The site on this N-(5'-phosphoribosyl)anthranilate isomerase, from Fructilactobacillus lindneri, posed a problem of mixed chemistry. Its helices, strands and loops presented charged and polar groups alongside hydrophobic ones, and a binder that strips water from such a surface must replace the hydrogen bonds it breaks. The binder here was a nanobody. All structures and binding outcomes that follow were predicted by computation, and none was measured.

Target sequence: MTKIKICGLQTLADVKKCNAIEPDLVGFVFAKSPRQLNFRMAQALRNQLKSEIISVGVFVNTPIGKIQSLVQADIISQVQYYGKLTNEKINDLHQFDARVIQVVSNESEIKQAADAVMFDKSRGRGLIPDHFNVPQTTKSTYLSGGITTKNVVKAIQETHPDVVDVSSGSETNGEKDFTKMQRLTNLVHKFKEKNNEY

Starting nanobody: QVQLVETGGGLVQAGGSLRLSCAASGNDFSISRQGWYRQAPGKQRELVAAISSAGITYYADSVQGRFTISRDNAKNAVYLQMNSLTPEDTAVYFCNAKDFEDWSSILLDRYWGQGTQVTVSS

Numbering runs sequentially along each chain rather than by an antibody scheme. Every substitution was in the nanobody and was made on the running best, initially the starting design.

## Variant 1: S52Q and S53A

In CDR2, Ser52 had hydrogen-bonded to the backbone of target Gln95 and rested against Phe96, while Ser53 bonded to target Asp97. Following S52Q and S53A, the target was predicted to be bound far worse than by the running best. No reliable pose emerged. Glutamine may have been too long, and alanine has no hydroxyl to offer Asp97, but the effects could not be separated.

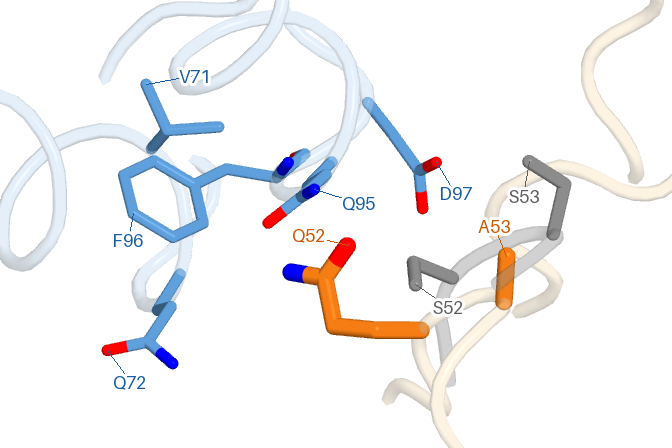
S52Q and S53A near target Gln95, Phe96 and Asp97, with old side chains gray, new ones orange and target residues blue. Throughout, dashed lines are the polar contacts of just the one model drawn; the discussion ignores those that don't recur across predictions.

## Variant 2: F100D and R110N

In CDR3, Phe100 had grazed target Asp97 and Arg99, and Arg110 sat near the like charge of target Arg46. F100D and R110N left the predicted hold far looser than that of the running best. The complex could not be modelled with confidence. Any relief of repulsion at 110 may have been outweighed by placing a carboxylate near Asp97.

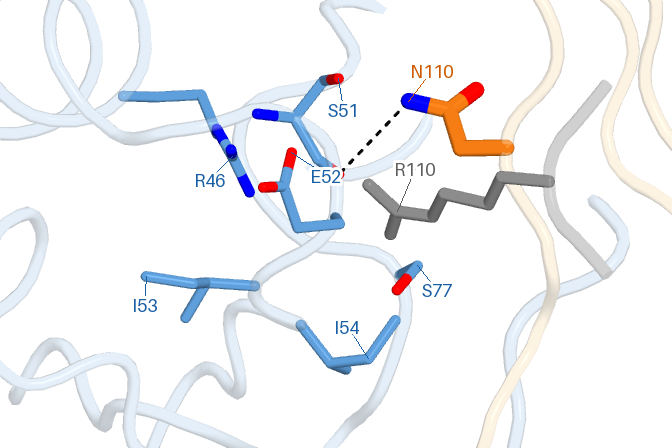
R110N beside target Arg46, Ser51 and Glu52.

## Variant 3: S52E and S53N

These substitutions replaced the two serines that bonded to target Gln95 and Asp97. The computed outcome, against the running best, was a large loss, with no dependable pose. Both replacements could form hydrogen bonds, so polarity alone seemed insufficient; added bulk, or another acid near Asp97, may have interfered.

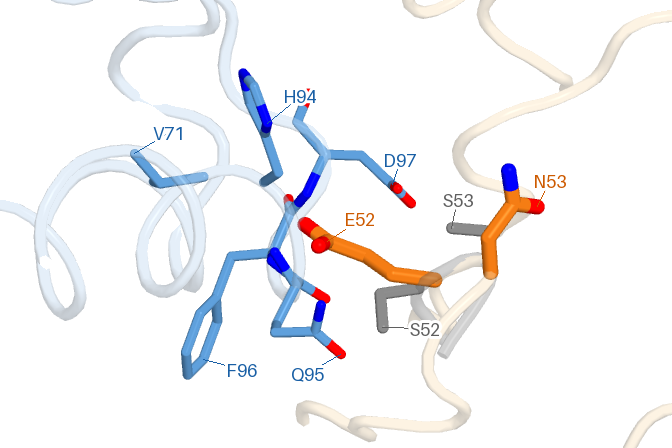
S52E and S53N near target Gln95, Phe96 and Asp97, with the designs superimposed.

## Variant 4: S104E

Ser104, in CDR3, had no persistent contact with the target. Following S104E, binding was predicted to be worse than with the running best. The variant found no convincing pose, and the contacts did not explain why.

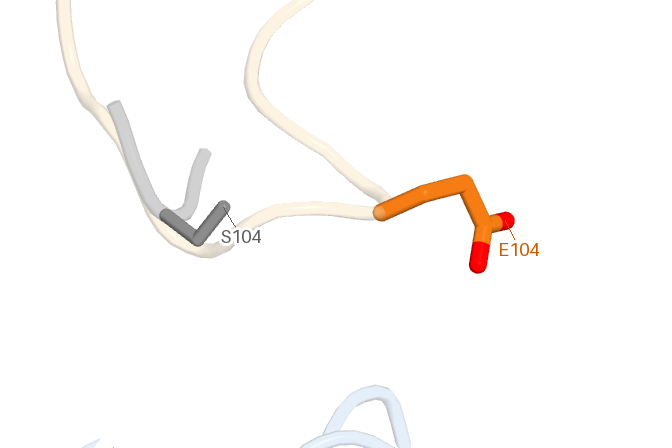
S104E with the designs superimposed and no target residue near enough to draw.

## Variant 5: T57P and L107I

Thr57 in CDR2 had brushed target Gln72, and Leu107 in CDR3 lay against target Ile54. T57P and L107I left the modelled hold tighter, and this became the running best. Pro57 still only brushed Gln72, while Ile107 lightly touched target Ile54 and Gln78, so contacts offered little explanation. Proline and a β-branched residue both restrict the backbone and might have steadied their loops.

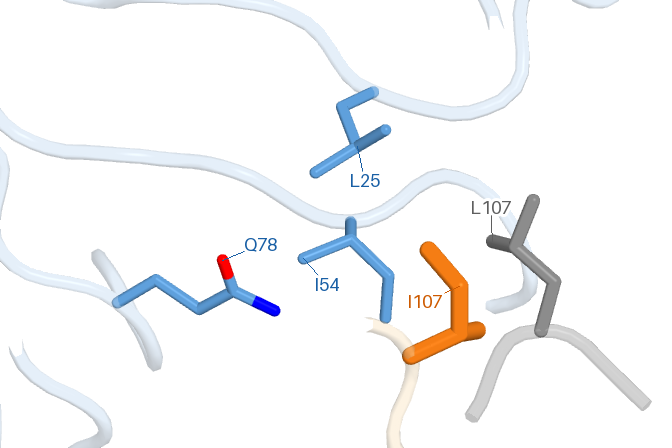
L107I near target Leu25, Ile54 and Gln78, with the designs superimposed.

## Variant 6: Y58Q and I106Y

Tyr58 had covered target Gln72 and Ala73, and Ile106 nestled against target Ser140, Asp162 and Val163. The predicted outcome for Y58Q and I106Y was a large loss relative to the running best. No trustworthy pose remained. Losing the flat ring at 58 or crowding the strands at 106 could each have been responsible.

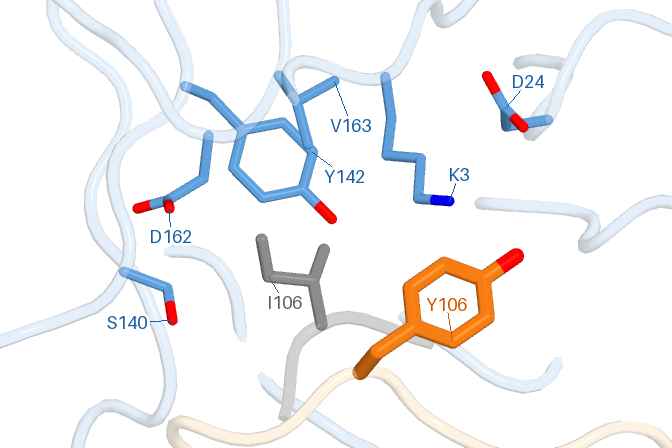
I106Y near target Ser140, Tyr142, Asp162 and Val163, with the designs superimposed.

## Variant 7: F100W

In the running best, Phe100 lay against target Arg99. Following F100W, the target was predicted to be bound better, and the substitution was carried forward. Trp100 kept Arg99, reached target Ser77 and Gln78, and hydrogen-bonded to the backbone of Asp97. The indole probably suited this polar patch because it combines a broader face with an NH donor that phenylalanine lacks.

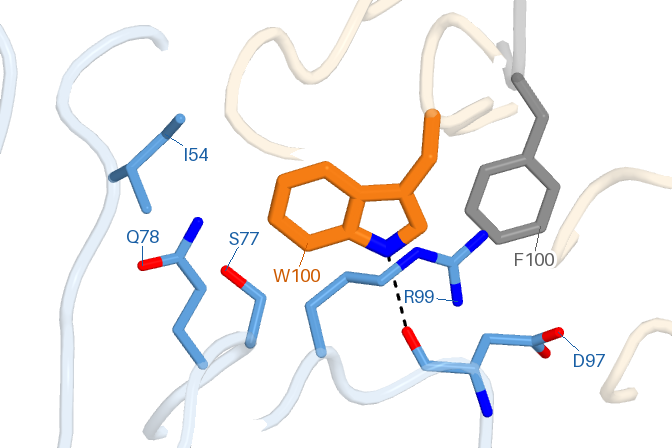
F100W among target Ile54, Ser77, Gln78, Asp97 and Arg99.

## Variant 8: S52Y and W100N

Ser52 had met target Gln95 and Phe96, and Trp100 spanned Ser77, Gln78, Asp97 and Arg99. S52Y and W100N left the computed hold far looser than that of the running best. There was no credible pose to inspect. Tyrosine may have overfilled the serine's space, while asparagine, though a donor, could hardly replace the indole's surface.

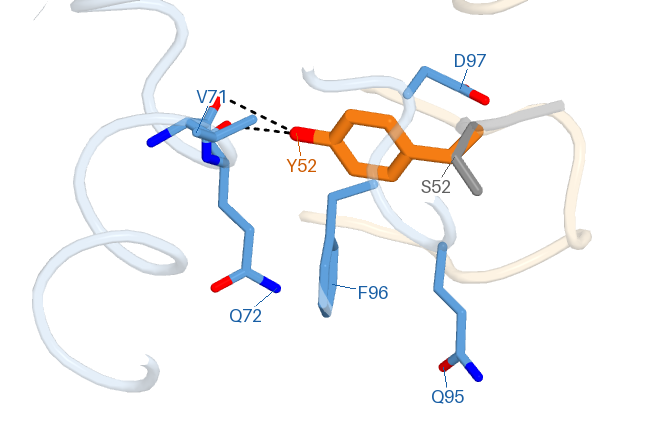
S52Y beside target Gln95, Phe96 and Asp97.

## Variant 9: S52I and I56R

Ser52 and Ile56 had both contacted Gln95 and Phe96 on a target helix. Compared with the running best, the predicted outcome for S52I and I56R was a large loss, and the pose was undetermined. Every replacement tried for Ser52 was larger, suggesting limited room, although each came with a second change. Here that change put a charge beside the target's phenyl ring.

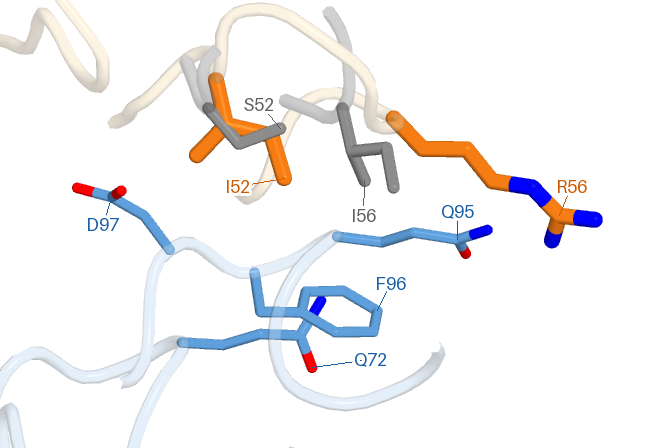
S52I and I56R near target Gln95 and Phe96.

## Variant 10: R33T and R110S

Arg33 in CDR1 had formed a salt bridge with target Asp74, bonded to the Gln72 backbone and leaned on Asp97. Arg110, still near target Arg46, touched Ser51 and Glu52 and bonded to the Ser51 backbone. Following R33T and R110S, predicted binding was worse than with the running best. Thr33 hydrogen-bonded to Asp97 but no longer reached Asp74, and Ser110 made no lasting contact. Both were plausibly too short.

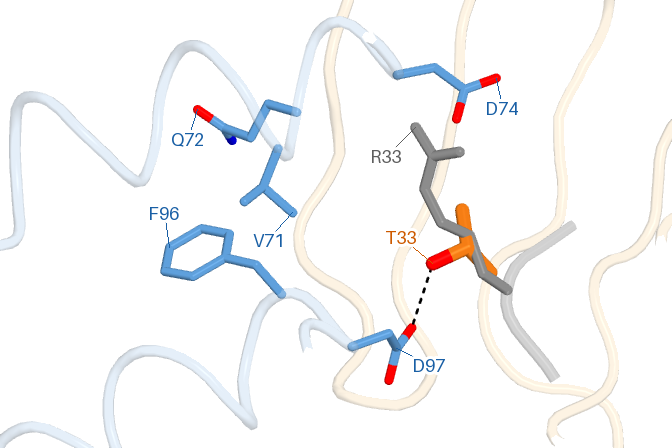
R33T near target Gln72, Asp74 and Asp97.

## Variant 11: L108G

Leu108 in CDR3 had rested on target Ile54. L108G left the predicted hold looser than that of the running best. Gly108 lost that contact, and binder Trp100 gave up Ser77, Gln78 and its hydrogen bond, although it and Arg33 picked up other contacts. The leucine probably both covered a hydrophobic spot and helped keep the loop in shape.

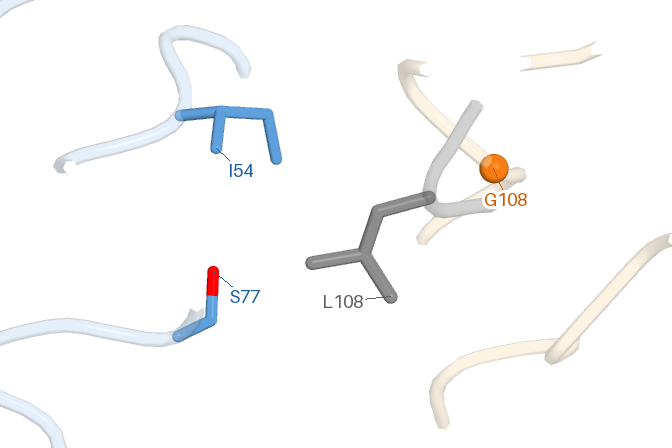
L108G beside target Ile54 and Ser77.

## Variant 12: R33P and I106V

Arg33 had engaged target Gln72, Asp74 and Asp97, while Ile106 sat among target Lys3, Tyr142, Asp162 and Val163. The modelled outcome for R33P and I106V was a large loss against the running best. The pose shifted, leaving Pro33 without a stable contact. Val106 touched target Leu25, Tyr142 and Val163 and made a backbone bond to Gln78. Binder Lys98 lost its own salt bridge to Asp74, so the aspartate's loss of both positive partners was a likely contributor.

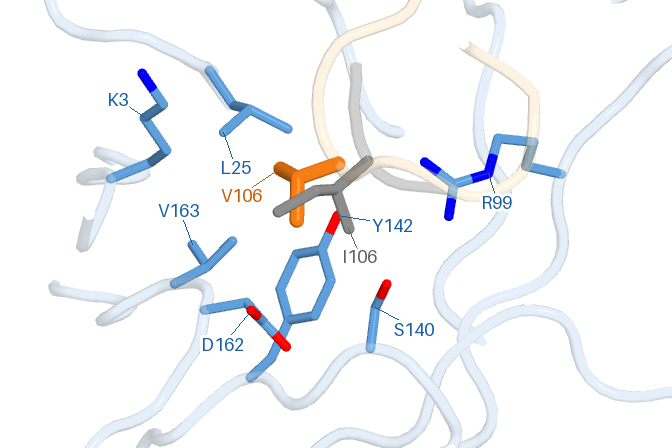
I106V among target Lys3, Leu25, Tyr142, Asp162 and Val163.

## Variant 13: I56V and I106D

Ile56 had covered target Gln95 and Phe96, and Ile106 lay on the strand surface around Tyr142 and Val163. Following I56V and I106D, the target was predicted to be bound far worse than by the running best. Val56 retained only Phe96. Asp106 traded its packing for a hydrogen bond to Tyr142, and binder Trp100 again lost Ser77, Gln78 and its hydrogen bond. A carboxylate near target Asp162 was probably unfavorable, though the smaller valine may have contributed.

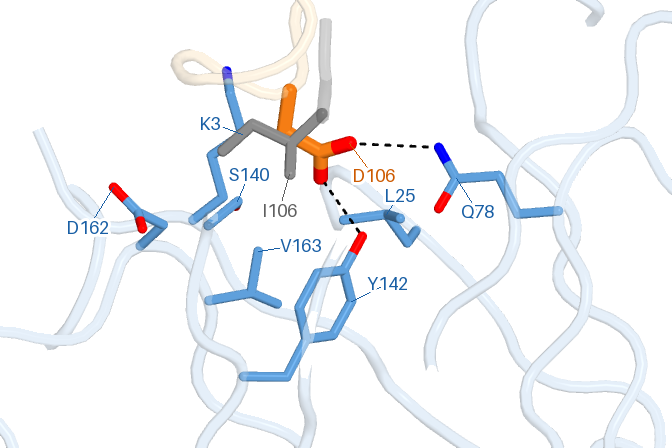
I106D among target Lys3, Tyr142, Asp162 and Val163.

## Variant 14: R33N

This changed only Arg33, the partner of target Gln72, Asp74 and Asp97. R33N left the computed hold looser than that of the running best. Asn33 merely rested on Asp97. Binder Arg110 picked up a salt bridge to Asp74, apparently without making up the deficit, while Ser105 lost contact with target Asp115. Arginine's length and charge together seemed to matter at 33.

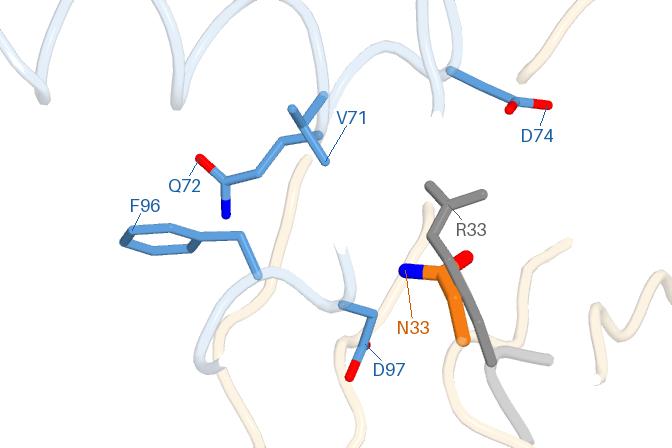
R33N near target Gln72, Asp74 and Asp97.

## Variant 15: I56F and R110V

Ile56 had lain on target Gln95 and Phe96; Arg110 contacted target Ser51 and Glu52, close to Arg46. The predicted outcome for I56F and R110V was a gain, making this the running best. Phe56 kept both partners, Val110 rested on Ser51, and binder Arg33 added a bond to the backbone of target Val71. An aromatic ring may have fitted Phe96 better, and valine removed a likely repulsion while keeping a contact that serine had not. Neither substitution was tested alone.

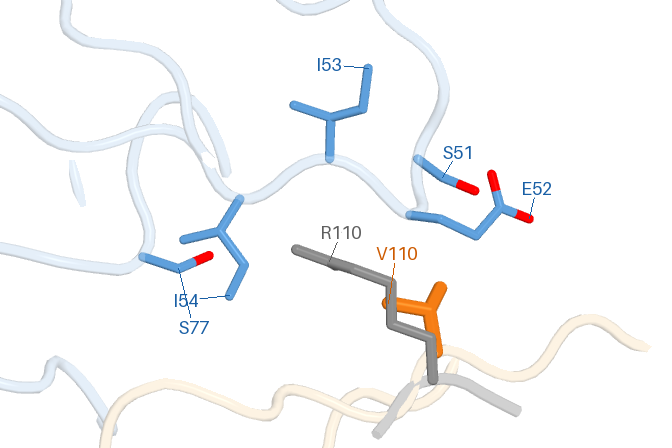
R110V near target Ser51, Glu52 and Ile54.

## Variant 16: S32G and R33P

Ser32 had only skimmed target Asp97, whereas Arg33 bridged to Asp74 and bonded to the Val71 and Gln72 backbone. Following S32G and R33P, predicted binding fell far below that of the running best. Gly32 still skimmed Asp97, and Pro33 touched only that residue. Proline offers neither charge nor a hydrogen-bond donor, which probably explained much of the loss.

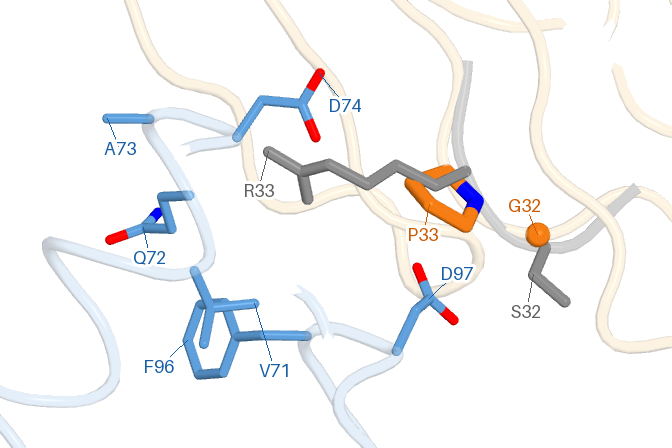
S32G and R33P near target Val71, Gln72, Asp74 and Asp97.

## Variant 17: R33P and K98R

Arg33 and Lys98 had each formed a salt bridge with target Asp74. R33P and K98R left the predicted hold far looser than that of the running best, with no well-defined pose. Keeping a positive charge at 98 evidently did not rescue Pro33, and the effect of Arg98 itself remained unknown.

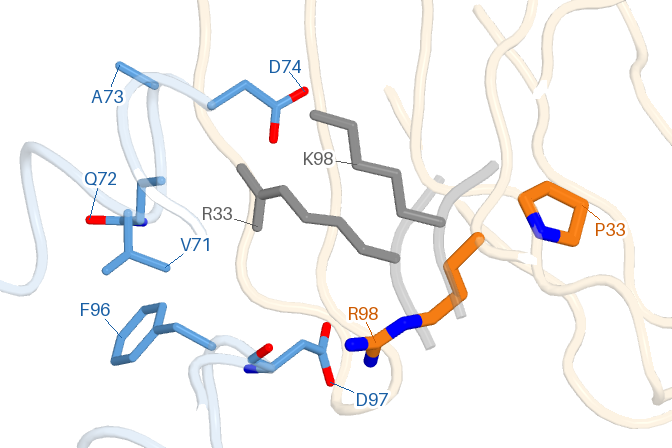
R33P and K98R around target Asp74, with the designs superimposed.

## Variant 18: R33P and Y58F

Arg33 and Tyr58 had both touched target Gln72, with the arginine also reaching Asp74 and the tyrosine Ala73. Against the running best, the computed outcome for R33P and Y58F was a large loss. The binder could not be placed reliably. Since every Pro33 variant had fared similarly, proline was a likelier cause than the missing tyrosine hydroxyl.

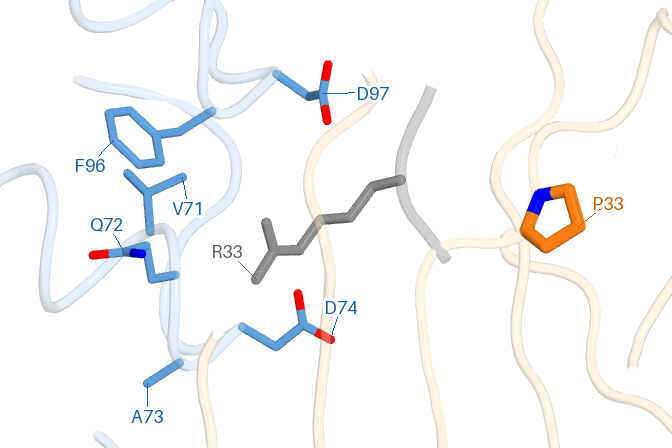
R33P near target Val71, Gln72, Asp74 and Asp97, with the designs superimposed.

## The resulting design and the target's preferences

Variant 15 was the best overall, carrying I56F, T57P, F100W, L107I and R110V. It was predicted to bind far better than the starting nanobody, through a confidently modelled interface.

Final nanobody: QVQLVETGGGLVQAGGSLRLSCAASGNDFSISRQGWYRQAPGKQRELVAAISSAGFPYYADSVQGRFTISRDNAKNAVYLQMNSLTPEDTAVYFCNAKDWEDWSSIILDVYWGQGTQVTVSS

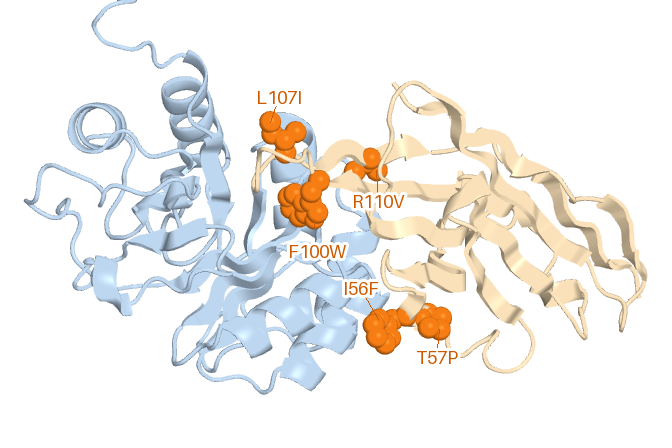
The final complex, with the target pale blue, the binder pale orange and side chains that differ from the start as orange spheres.

The predictions favored a polar center flanked by well-fitted hydrophobic side chains. Target Asp74 paired with binder Arg33 and Lys98 and took a hydrogen bond from Tyr37, while Arg33 also reached the Val71 and Gln72 backbone. Small hydroxyl side chains at binder 52 and 53 suited target Gln95 and Asp97. Framework Gln44 and Asp61 added bonds to target Gln48 and Arg40, though neither was varied.

Around that center, the clearest preferences were for tryptophan at binder 100, against target Ser77, Gln78 and Arg99, and for keeping leucine at 108 against Ile54. Paired substitutions gave weaker support to phenylalanine at 56 against Phe96, tyrosine at 58 over Gln72 and Ala73, isoleucine at 106 against Tyr142 and Val163, and valine at 110 beside Ser51.

The predictions argued against shortening Arg33, especially to proline, enlarging Ser52, putting glycine at 108, or introducing acids at 100, 104 or 106. Only R33N, L108G and S104E isolated those costs.